# A nanobody against the SpoVG family protein: substitution log

The binder covers a surface where one helix of the target lies beside a strand and two loops. Oily side chains from the helix and strand form a greasy patch, and acidic and polar side chains of the helix surround it. The target is a SpoVG family protein from the Microgenomates group, possibly one domain of it. The binder is a nanobody (VHH) that reaches this surface with its three CDR loops. Every structure and every binding effect described here was computed; nothing was measured at the bench.

Target sequence: MEMRDVKIKVFIKDKGNLIANANVSINTVLFSFVTIKGFQIWKSDRFNERLQEQVNITPPTKQTYGRYTPQVFFEDKNKWFELEQMVYDAFNTERQKGNSKPATEEVNIDDIPDNL

Starting nanobody sequence: QVQLVESGGGVVQTGDSLMLSCTVSGHISLTYYIGWFRQTPRKQREFVAAIHPVIDVTIYGNSVKGRFTVSRDNAKNMVYLRMNSLKPEDTAVYFCAVLRRRGPGPPSESNADYWGQGTQVTVSS

In silico complex, binder last:
């Protein structure tokens, strides 16, 4: 089976319940790399048994008039759980560095205009 | 069926470098890592290093961090362990393994679901 690269870039947040953002780039057969921006890692009151931590990972949302609307849907739940784990693993690696290095200055996905 | 075949072991001197290879065959879920454990007689297998097959994530055991590098070549279905600045304490049987990462801590041998047969590395004084 052909293994294809996936790239995950994580942006640690300093404060609040949103503890990181992530951008996921998938090397697709038809379109080469396609980047989905704005995955979110949240503090949660519930323990996530898959990830073994009190966190919740969500696909990108768009805020319109105070409502958050999902922008990405995964029809195969097991494939979503594979991606969820990969996002968590990238977040965990980045979190373990971040106490000793300054965050890179990059565009925050939450700053993308949501007026369409 | 997942199969793992190690190669590259041998006898080297303190301070030398050595590269181990693992050929990986079969289908592996993307929740798995491919990596290396090592074992000395009468001890549990110690985690050495692991790499994710499709994302740029590597994990290193504390005793090897900075000296060893894990890498992959997906076109060849291979994972490599480059061992630099070898010490007599690195003498062990090195096993390739397919493992799951559970939580933020380093993997343990209980996280591994598939094992190779091992290759001996001996570092002389």
């Amino acid at each position: 089976m052909e293994m294809r690269d996936v790239k995950i870039k994580v942006f640690i947040k300093d404060k609040g319940n949103l503890i990181a953002n992530a951008n996921v780039s998938i090397n697709t057969v038809l379109f080469s790399f396609v980047t989905i921006k704005g995955f979110q890692i949240w503090k949660s009151d519930r323990f996530n048994e898959r990830l073994q931590e009190q966190v919740n990972i969500t696909p990108p949302t768009k805020q319109t008039y105070g409502r958050y609307t999902p922008q990405v849907f995964f029809e195969d739940k097991n494939k979503w759980f594979e991606l969820e784990q990969m996002v968590y693993d990238a977040f965990n690696t980045e979190r373990q560095k971040g106490n000793s290095k300054p965050a890179t200055e990059e565009v925050n996905i939450d700053d993308i205009p949501d007026n369409l | 069926q997942v199969q793992l075949v190690e190669s590259g072991g041998g006898v080297v001197q303190t301070g030398d470098s050595l590269m181990l290879s693992c050929t990986v065959s079969g289908h592996i879920s993307l929740t798995y890592y491919i990596g290396w454990f090592r074992q000395t007689p009468r001890k549990q297998r110690e985690f050495v290093a692991a790499i994710h097959p499709v994302i740029d994530v590597t994990i290193y055991g504390n005793s090897v961090k900075g000296r060893f590098t894990v890498s992959r070549d997906n076109a060849k279905n291979m994972v490599y362990l480059r061992m630099n600045s070898l010490k007599p304490e690195d003498t062990a049987v090195y096993f390739c393994a397919v493992l799951r990462r559970r939580g933020p801590g380093p993997p343990s041998e209980s996280n591994a679901d598939y094992w190779g047969q091992g290759t001996q590395v001996t570092v002389s004084s």

Residues are numbered sequentially along each chain, not by an antibody scheme. In the starting model, CDR1 of the binder met the target's helix: Ser29 hydrogen-bonded to Glu82, Leu30 packed on Glu82 and Met86, and Tyr33 both packed on and hydrogen-bonded to Asp89. In CDR2, Ile55 sat on the greasy patch of Val6, Ile8 and Met86, flanked by His52 on Met86, Val54 on Asp5 and Val6, and Val57 on Ala90. In CDR3, Arg102 packed on Gln52 in a target loop. Each step below was compared with the incumbent, the best design up to that point.

## 1. p.Ser29Gly and p.Ile55Glu

This step made two substitutions, p.Ser29Gly in CDR1 and p.Ile55Glu in CDR2. The variant was predicted to bind much more weakly, so the starting design remained the incumbent. Ser29 had hydrogen-bonded to the target's Glu82, a bond that glycine, with no side chain, cannot make. Ile55 had packed on Val6, Ile8 and Met86. The variant had no reliable modelled pose, so its new contacts are unknown. A likely reason is that glutamate's charge was poorly suited to that oily patch, though the two substitutions were not separated.

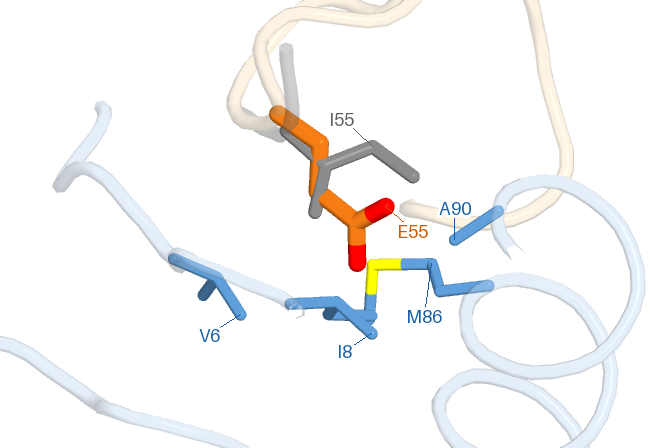
Close-up of p.Ile55Glu, with the variant laid onto the earlier design's pose, near target residues Val6, Ile8, Met86 and Ala90; the old side chain is gray, the new one orange and the target's residues blue. Throughout, dashed lines are the polar contacts of just the one model drawn; only those that persist from model to model count as bonds in the text.

## 2. p.Pro53Leu and p.Arg101Tyr

Here p.Pro53Leu in CDR2 was combined with p.Arg101Tyr in CDR3. By the score the pair was far inferior, and the incumbent was kept. Pro53 had made no lasting contact with the target. Arg101 had only grazed the helix, around Gln85, Asp89, Asn92, Thr93 and Gln96. The variant's pose could not be modelled with confidence. Such slight contacts do not explain so large a loss, and the step does not show which substitution was responsible.

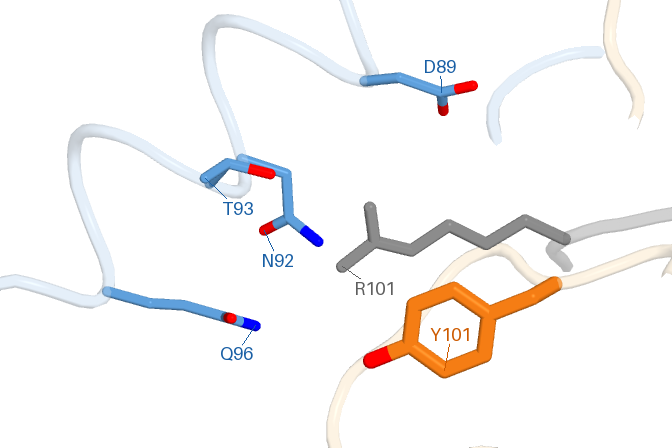
Close-up of p.Arg101Tyr near target residues Asp89, Asn92, Thr93 and Gln96.

## 3. p.Pro53Met and p.Ile55Tyr

Both substitutions, p.Pro53Met and p.Ile55Tyr, fell in CDR2. Together they were expected to hurt binding badly, and the incumbent stood. Position 53 had no steady partner on the target, whereas Ile55 filled the patch made by Val6, Ile8 and Met86. No trustworthy pose came back for the variant. Tyrosine is larger than isoleucine and carries a polar hydroxyl, so it may have fitted the patch less well; a contribution from Met53 cannot be excluded.

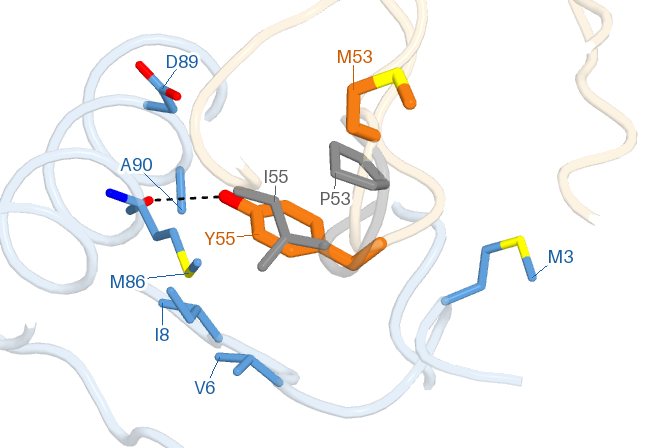
Close-up of p.Ile55Tyr and p.Pro53Met near target residues Met3, Val6, Ile8, Met86, Asp89 and Ala90.

## 4. p.Ser29Arg and p.Pro53Lys

The step introduced two basic residues, p.Ser29Arg in CDR1 and p.Pro53Lys in CDR2. The modelled interaction became stronger, and this variant became the new incumbent. The contacts did not simply improve. Ser29's hydrogen bond to Glu82 disappeared, and neither Arg29 nor Lys53 settled on a steady partner. Leu30 lost its packing on Glu82 and Met86, and His52 lost Met86. In exchange, Val57 packed on Thr93 and the backbone of Gly103 hydrogen-bonded to Asn92. Positive charge near the acidic Glu82 may have helped from a distance, but the pair was not separated.

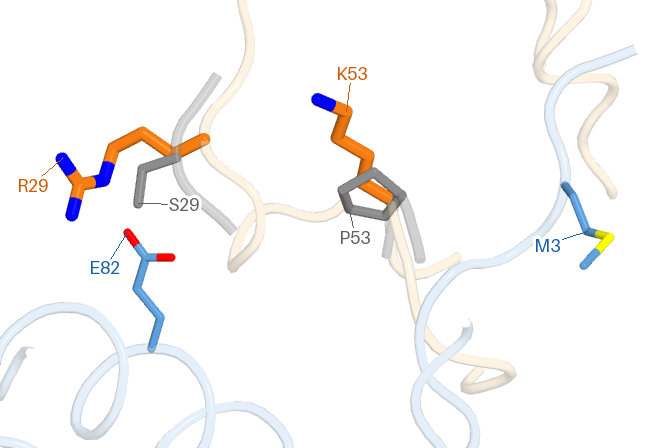
Close-up of p.Ser29Arg and p.Pro53Lys near target residues Met3 and Glu82.

## 5. p.Tyr33Trp and p.Val57Thr

Next came p.Tyr33Trp in CDR1 with p.Val57Thr in CDR2. The predicted effect was negative, and the incumbent did not change. Trp33 kept both the packing on Asp89 and the hydrogen bond to it. Val57 had packed on Ala90 and Thr93, while Thr57 held only Thr93. Leu30 regained Met86 and Ile55 picked up Ala90, yet these gains did not rescue the design. Threonine is more polar than valine, which may have made it a poorer partner for Ala90, but the tryptophan may also have cost something.

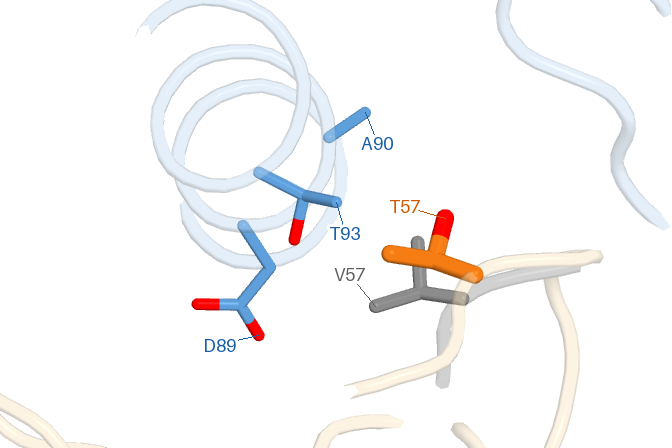
Close-up of p.Val57Thr near target residues Asp89, Ala90 and Thr93.

## 6. p.Leu30Ile and p.Thr58Gln

In this step p.Leu30Ile altered CDR1 and p.Thr58Gln altered CDR2. The result was superior by the score, and it became the incumbent. Leu30 had only skimmed Glu82 and Met86, whereas Ile30 packed against both. Position 58 made the same faint contact with Thr93 before and after. The firmer packing of Ile30 on the helix is the likelier source of the gain, although this step alone could not prove it.

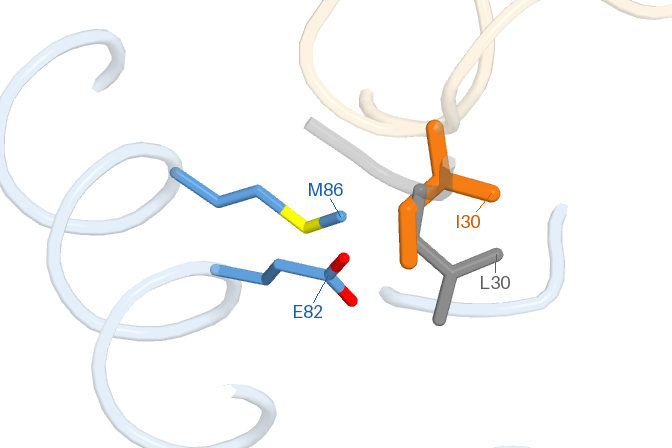
Close-up of p.Leu30Ile near target residues Glu82 and Met86.

## 7. p.Lys53Val and p.Gln58Thr

Two CDR2 substitutions followed: p.Lys53Val, and p.Gln58Thr, which restored the starting residue. Predicted binding was essentially unchanged, and the incumbent was retained. Neither lysine nor valine at position 53 had a lasting contact, and position 58 went on lightly touching Thr93. The level result fits two side chains that contribute little. It also suggests that Gln58 was not the main cause of the previous gain, unless two opposite effects cancelled here.

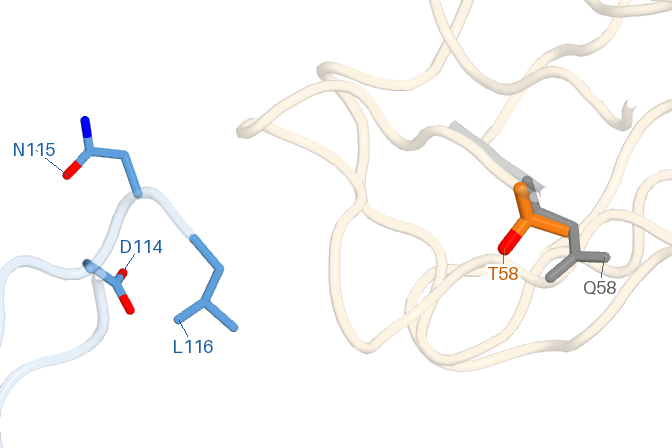
Close-up of p.Gln58Thr near target residues Asp114, Asn115 and Leu116.

## 8. p.Val57Tyr and p.Gly103Ser

This step joined p.Val57Tyr in CDR2 to p.Gly103Ser in CDR3. It was predicted to bind far more weakly, leaving the incumbent in place. Val57 had packed on the small Ala90 of the helix. Gly103 had lightly touched Leu51, Gln52, Tyr88 and Asn92. The variant gave no dependable pose. Tyrosine is much bulkier than valine and may not have fitted against the helix, but serine added a side chain where there had been none, and the two effects remain tangled.

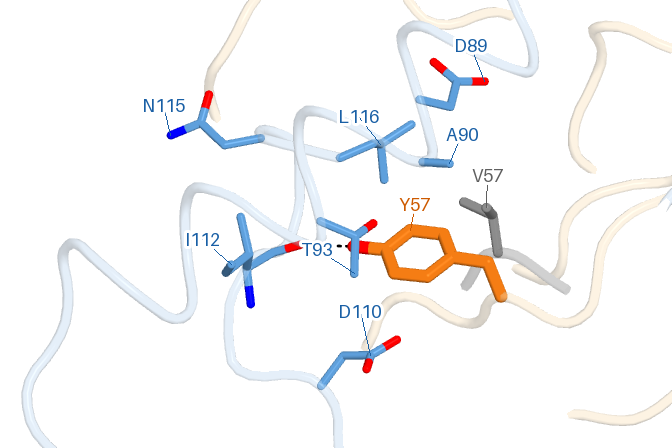
Close-up of p.Val57Tyr near target residues Asp89, Ala90, Thr93, Asp110, Ile112, Asn115 and Leu116.

## 9. p.Ile55Trp and p.Pro104Leu

CDR2 received p.Ile55Trp and CDR3 received p.Pro104Leu. The modelled interaction was much weaker, and the incumbent stayed. Ile55 had been packing on Val6, Ile8 and Met86, and the backbone of Pro104 had been hydrogen-bonding to Asn92 and Gln96. What replaced those contacts is unclear, because the variant's pose was unreliable. Tryptophan is oily but much larger than isoleucine, so size may have been the problem at position 55. The share due to Leu104 is unknown.

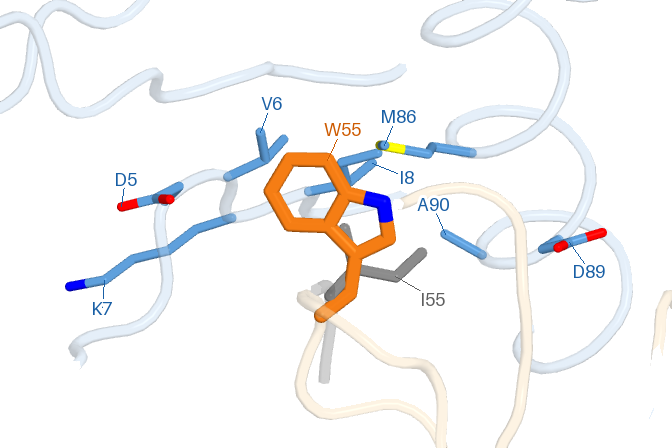
Close-up of p.Ile55Trp, with the variant laid onto the earlier design's pose, near target residues Asp5, Val6, Lys7, Ile8, Met86, Asp89 and Ala90.

## 10. p.Arg101His and p.Asp113Glu

Both substitutions lay in CDR3: p.Arg101His and p.Asp113Glu. The step was expected to help, and its product became the incumbent. Arg101 had packed on Asn92, while His101 only brushed Gln85. Position 113 had no steady contact with either acid. Elsewhere, the backbone of Pro104 lost its hydrogen bond to Asn92, and the side chain of Arg102 gained one to the backbone of Glu49. That new bond from Arg102 may account for part of the gain, but the contacts do not show which substitution brought it about.

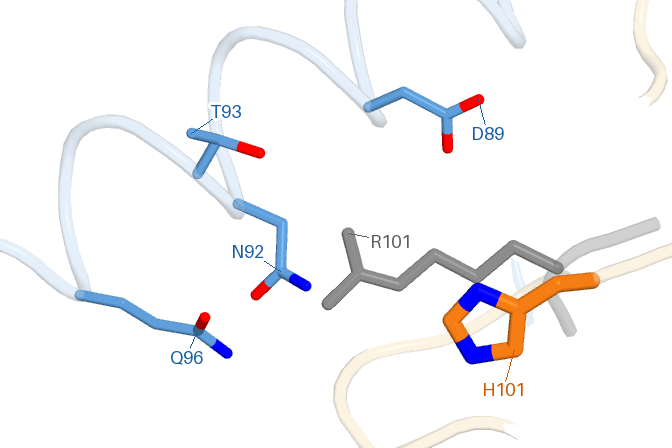
Close-up of p.Arg101His near target residues Asp89, Asn92, Thr93 and Gln96.

## 11. p.Val57Ile and p.Glu113Asp

The pair here was p.Val57Ile in CDR2 and p.Glu113Asp in CDR3, the latter a return to the starting residue. By the score the variant was inferior, so the incumbent held. Val57 had packed on Ala90 alone; Ile57 reached Asp89, Ala90 and Thr93. Asn74 also packed on Glu2, and the backbone of Gly103 hydrogen-bonded to Asn92, while His52 lost Met86. Position 113 touched nothing steadily in either design. On balance contacts were gained, so they do not explain the weaker prediction.

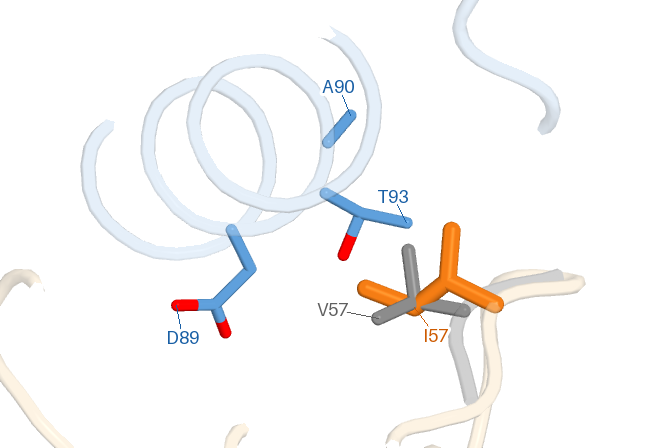
Close-up of p.Val57Ile near target residues Asp89, Ala90 and Thr93.

## 12. p.His52Asn and p.Ile55Tyr

p.His52Asn and p.Ile55Tyr were made together in CDR2. Weaker binding was predicted, and the incumbent was not replaced. His52 had packed on Met86, but Asn52 found no steady partner. Tyr55 kept Val6 and Met86, lost Ile8, and gained both packing on and a hydrogen bond to Asp89. Val54 formed backbone hydrogen bonds with the backbones of Asp5 and Val6 but lost Met86, and Val57 touched Asp89. The new polar contacts apparently did not repay the lost oily packing, though the two substitutions cannot be told apart.

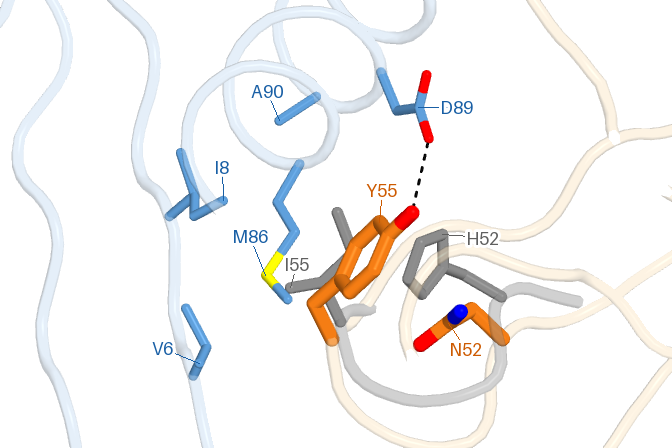
Close-up of p.Ile55Tyr and p.His52Asn near target residues Val6, Ile8, Met86, Asp89 and Ala90.

## 13. p.Ile30Leu and p.His52Leu

This step placed leucine at two positions, through p.Ile30Leu in CDR1 and p.His52Leu in CDR2. The predicted effect was strongly negative, and the incumbent survived. Ile30 had packed on Met1, Glu82 and Met86, but Leu30 kept only Met86. His52 had packed on Met86, whereas Leu52 moved to Asp89, which Val57 also touched. An oily leucine beside a charged aspartate is a poor match and may have contributed, along with the lost packing at position 30.

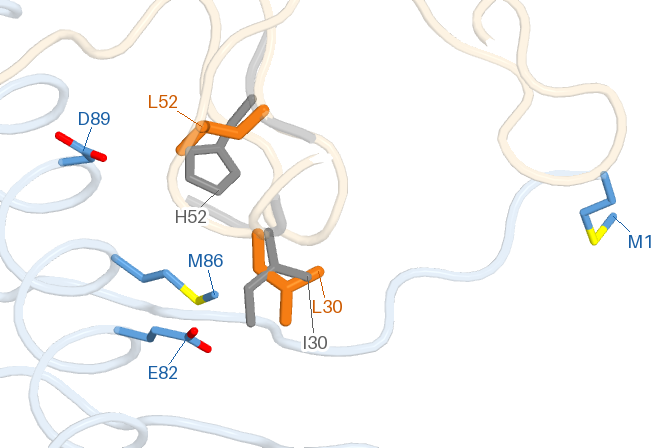
Close-up of p.Ile30Leu and p.His52Leu near target residues Met1, Glu82, Met86 and Asp89.

## 14. p.Ile30Phe and p.Tyr33Phe

CDR1 took both changes, p.Ile30Phe and p.Tyr33Phe. The variant was inferior by the score, and the incumbent remained. Phe30 held Met1 but gave up Glu82 and Met86. Phe33 still packed on Asp89 but lost the hydrogen bond, as expected, because phenylalanine lacks tyrosine's hydroxyl. His52 shifted from Met86 to Asp89, and Val57 gained Asp89 and Thr93. Either loss in CDR1 could have weakened the prediction.

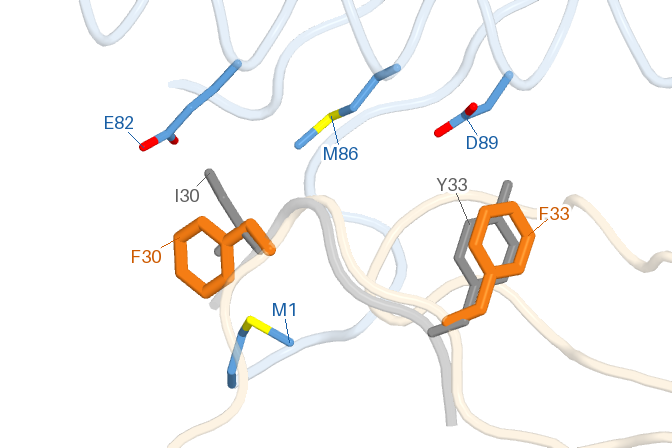
Close-up of p.Ile30Phe and p.Tyr33Phe near target residues Met1, Glu82, Met86 and Asp89.

## 15. p.Ile55Glu and p.Val57Leu

In CDR2, p.Ile55Glu was paired with p.Val57Leu. Much weaker binding was predicted, and the incumbent went unchanged. Ile55 had covered Val6, Ile8 and Met86, and Val57 had packed on Ala90; the variant's own pose was too uncertain to read. As when glutamate was first placed at position 55, a charge facing an oily patch is the plausible reason, with leucine's share unresolved.

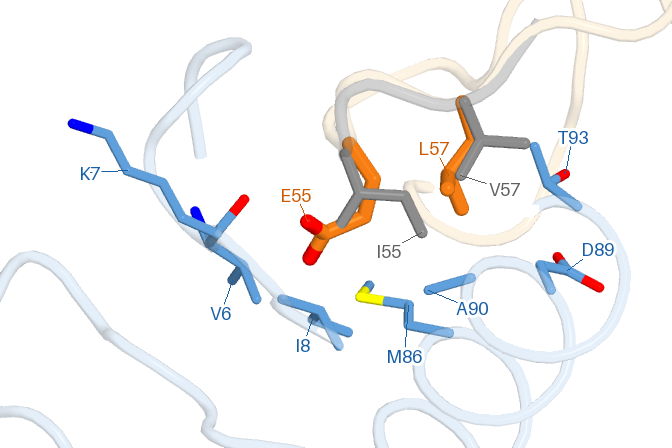
Close-up of p.Ile55Glu and p.Val57Leu, with the variant laid onto the earlier design's pose, near target residues Val6, Lys7, Ile8, Met86, Asp89, Ala90 and Thr93.

## 16. p.Tyr33Glu and p.Pro104Asp

Two acidic residues entered here, p.Tyr33Glu in CDR1 and p.Pro104Asp in CDR3. The modelled interaction weakened greatly, and the incumbent was kept. Tyr33 had packed on and hydrogen-bonded to Asp89, and the backbone of Pro104 had hydrogen-bonded to Gln96. No reliable pose was obtained. Glutamate at position 33 would probably have been repelled by the like charge of Asp89; the effect of Asp104 was not isolated.

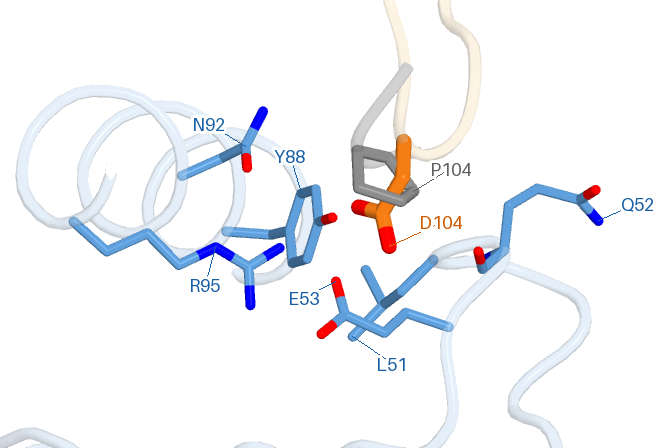
Close-up of p.Pro104Asp, with the variant laid onto the earlier design's pose, near target residues Leu51, Gln52, Glu53, Tyr88, Asn92 and Arg95.

## The final design

The best design overall was the product of step 10. It carries p.Ser29Arg, p.Leu30Ile, p.Pro53Lys, p.Thr58Gln, p.Arg101His and p.Asp113Glu, and it was predicted to bind far more tightly than the start.

Final nanobody sequence: QVQLVESGGGVVQTGDSLMLSCTVSGHIRITYYIGWFRQTPRKQREFVAAIHKVIDVQIYGNSVKGRFTVSRDNAKNMVYLRMNSLKPEDTAVYFCAVLRHRGPGPPSESNAEYWGQGTQVTVSS

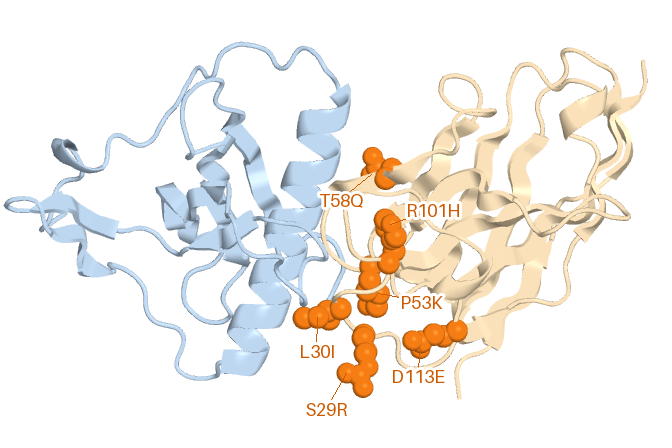
The whole final complex, with the target pale blue, the binder pale orange, and the side chains that differ from the start shown as orange spheres.

## What this target wants from a binder

The predictions favor an oily, medium-sized side chain at position 55, over the target's Val6, Ile8 and Met86. Isoleucine was never bettered there: glutamate, tyrosine and tryptophan all appeared in weaker designs, though always with a second substitution. Position 57, against Ala90, favored valine on the same terms, over threonine, tyrosine, isoleucine and leucine.

At position 30, isoleucine suited Met1, Glu82 and Met86 better than leucine or phenylalanine appeared to. Position 33 favored tyrosine, which both packs on and hydrogen-bonds to Asp89; an acid there is best avoided. Histidine at position 52, on Met86, was preferred to asparagine or leucine, again only in paired tests.

Arginine at position 29 may help through its charge. Positions 53 and 58 seemed tolerant in the one step that changed them together, although leucine and methionine at 53 both appeared in much weaker pairs. In CDR3, the final model relied on Arg102, bonded to the backbones of Glu49 and Arg50 and packed on Gln52, and on backbone hydrogen bonds from Gly103 to Leu51 and from Pro104 to Gln96. The predictions favor leaving Gly103 and Pro104 alone, while histidine at 101 and glutamate at 113 were supported only as a pair. Contact counts were an unreliable guide, since some designs gained contacts and still scored worse.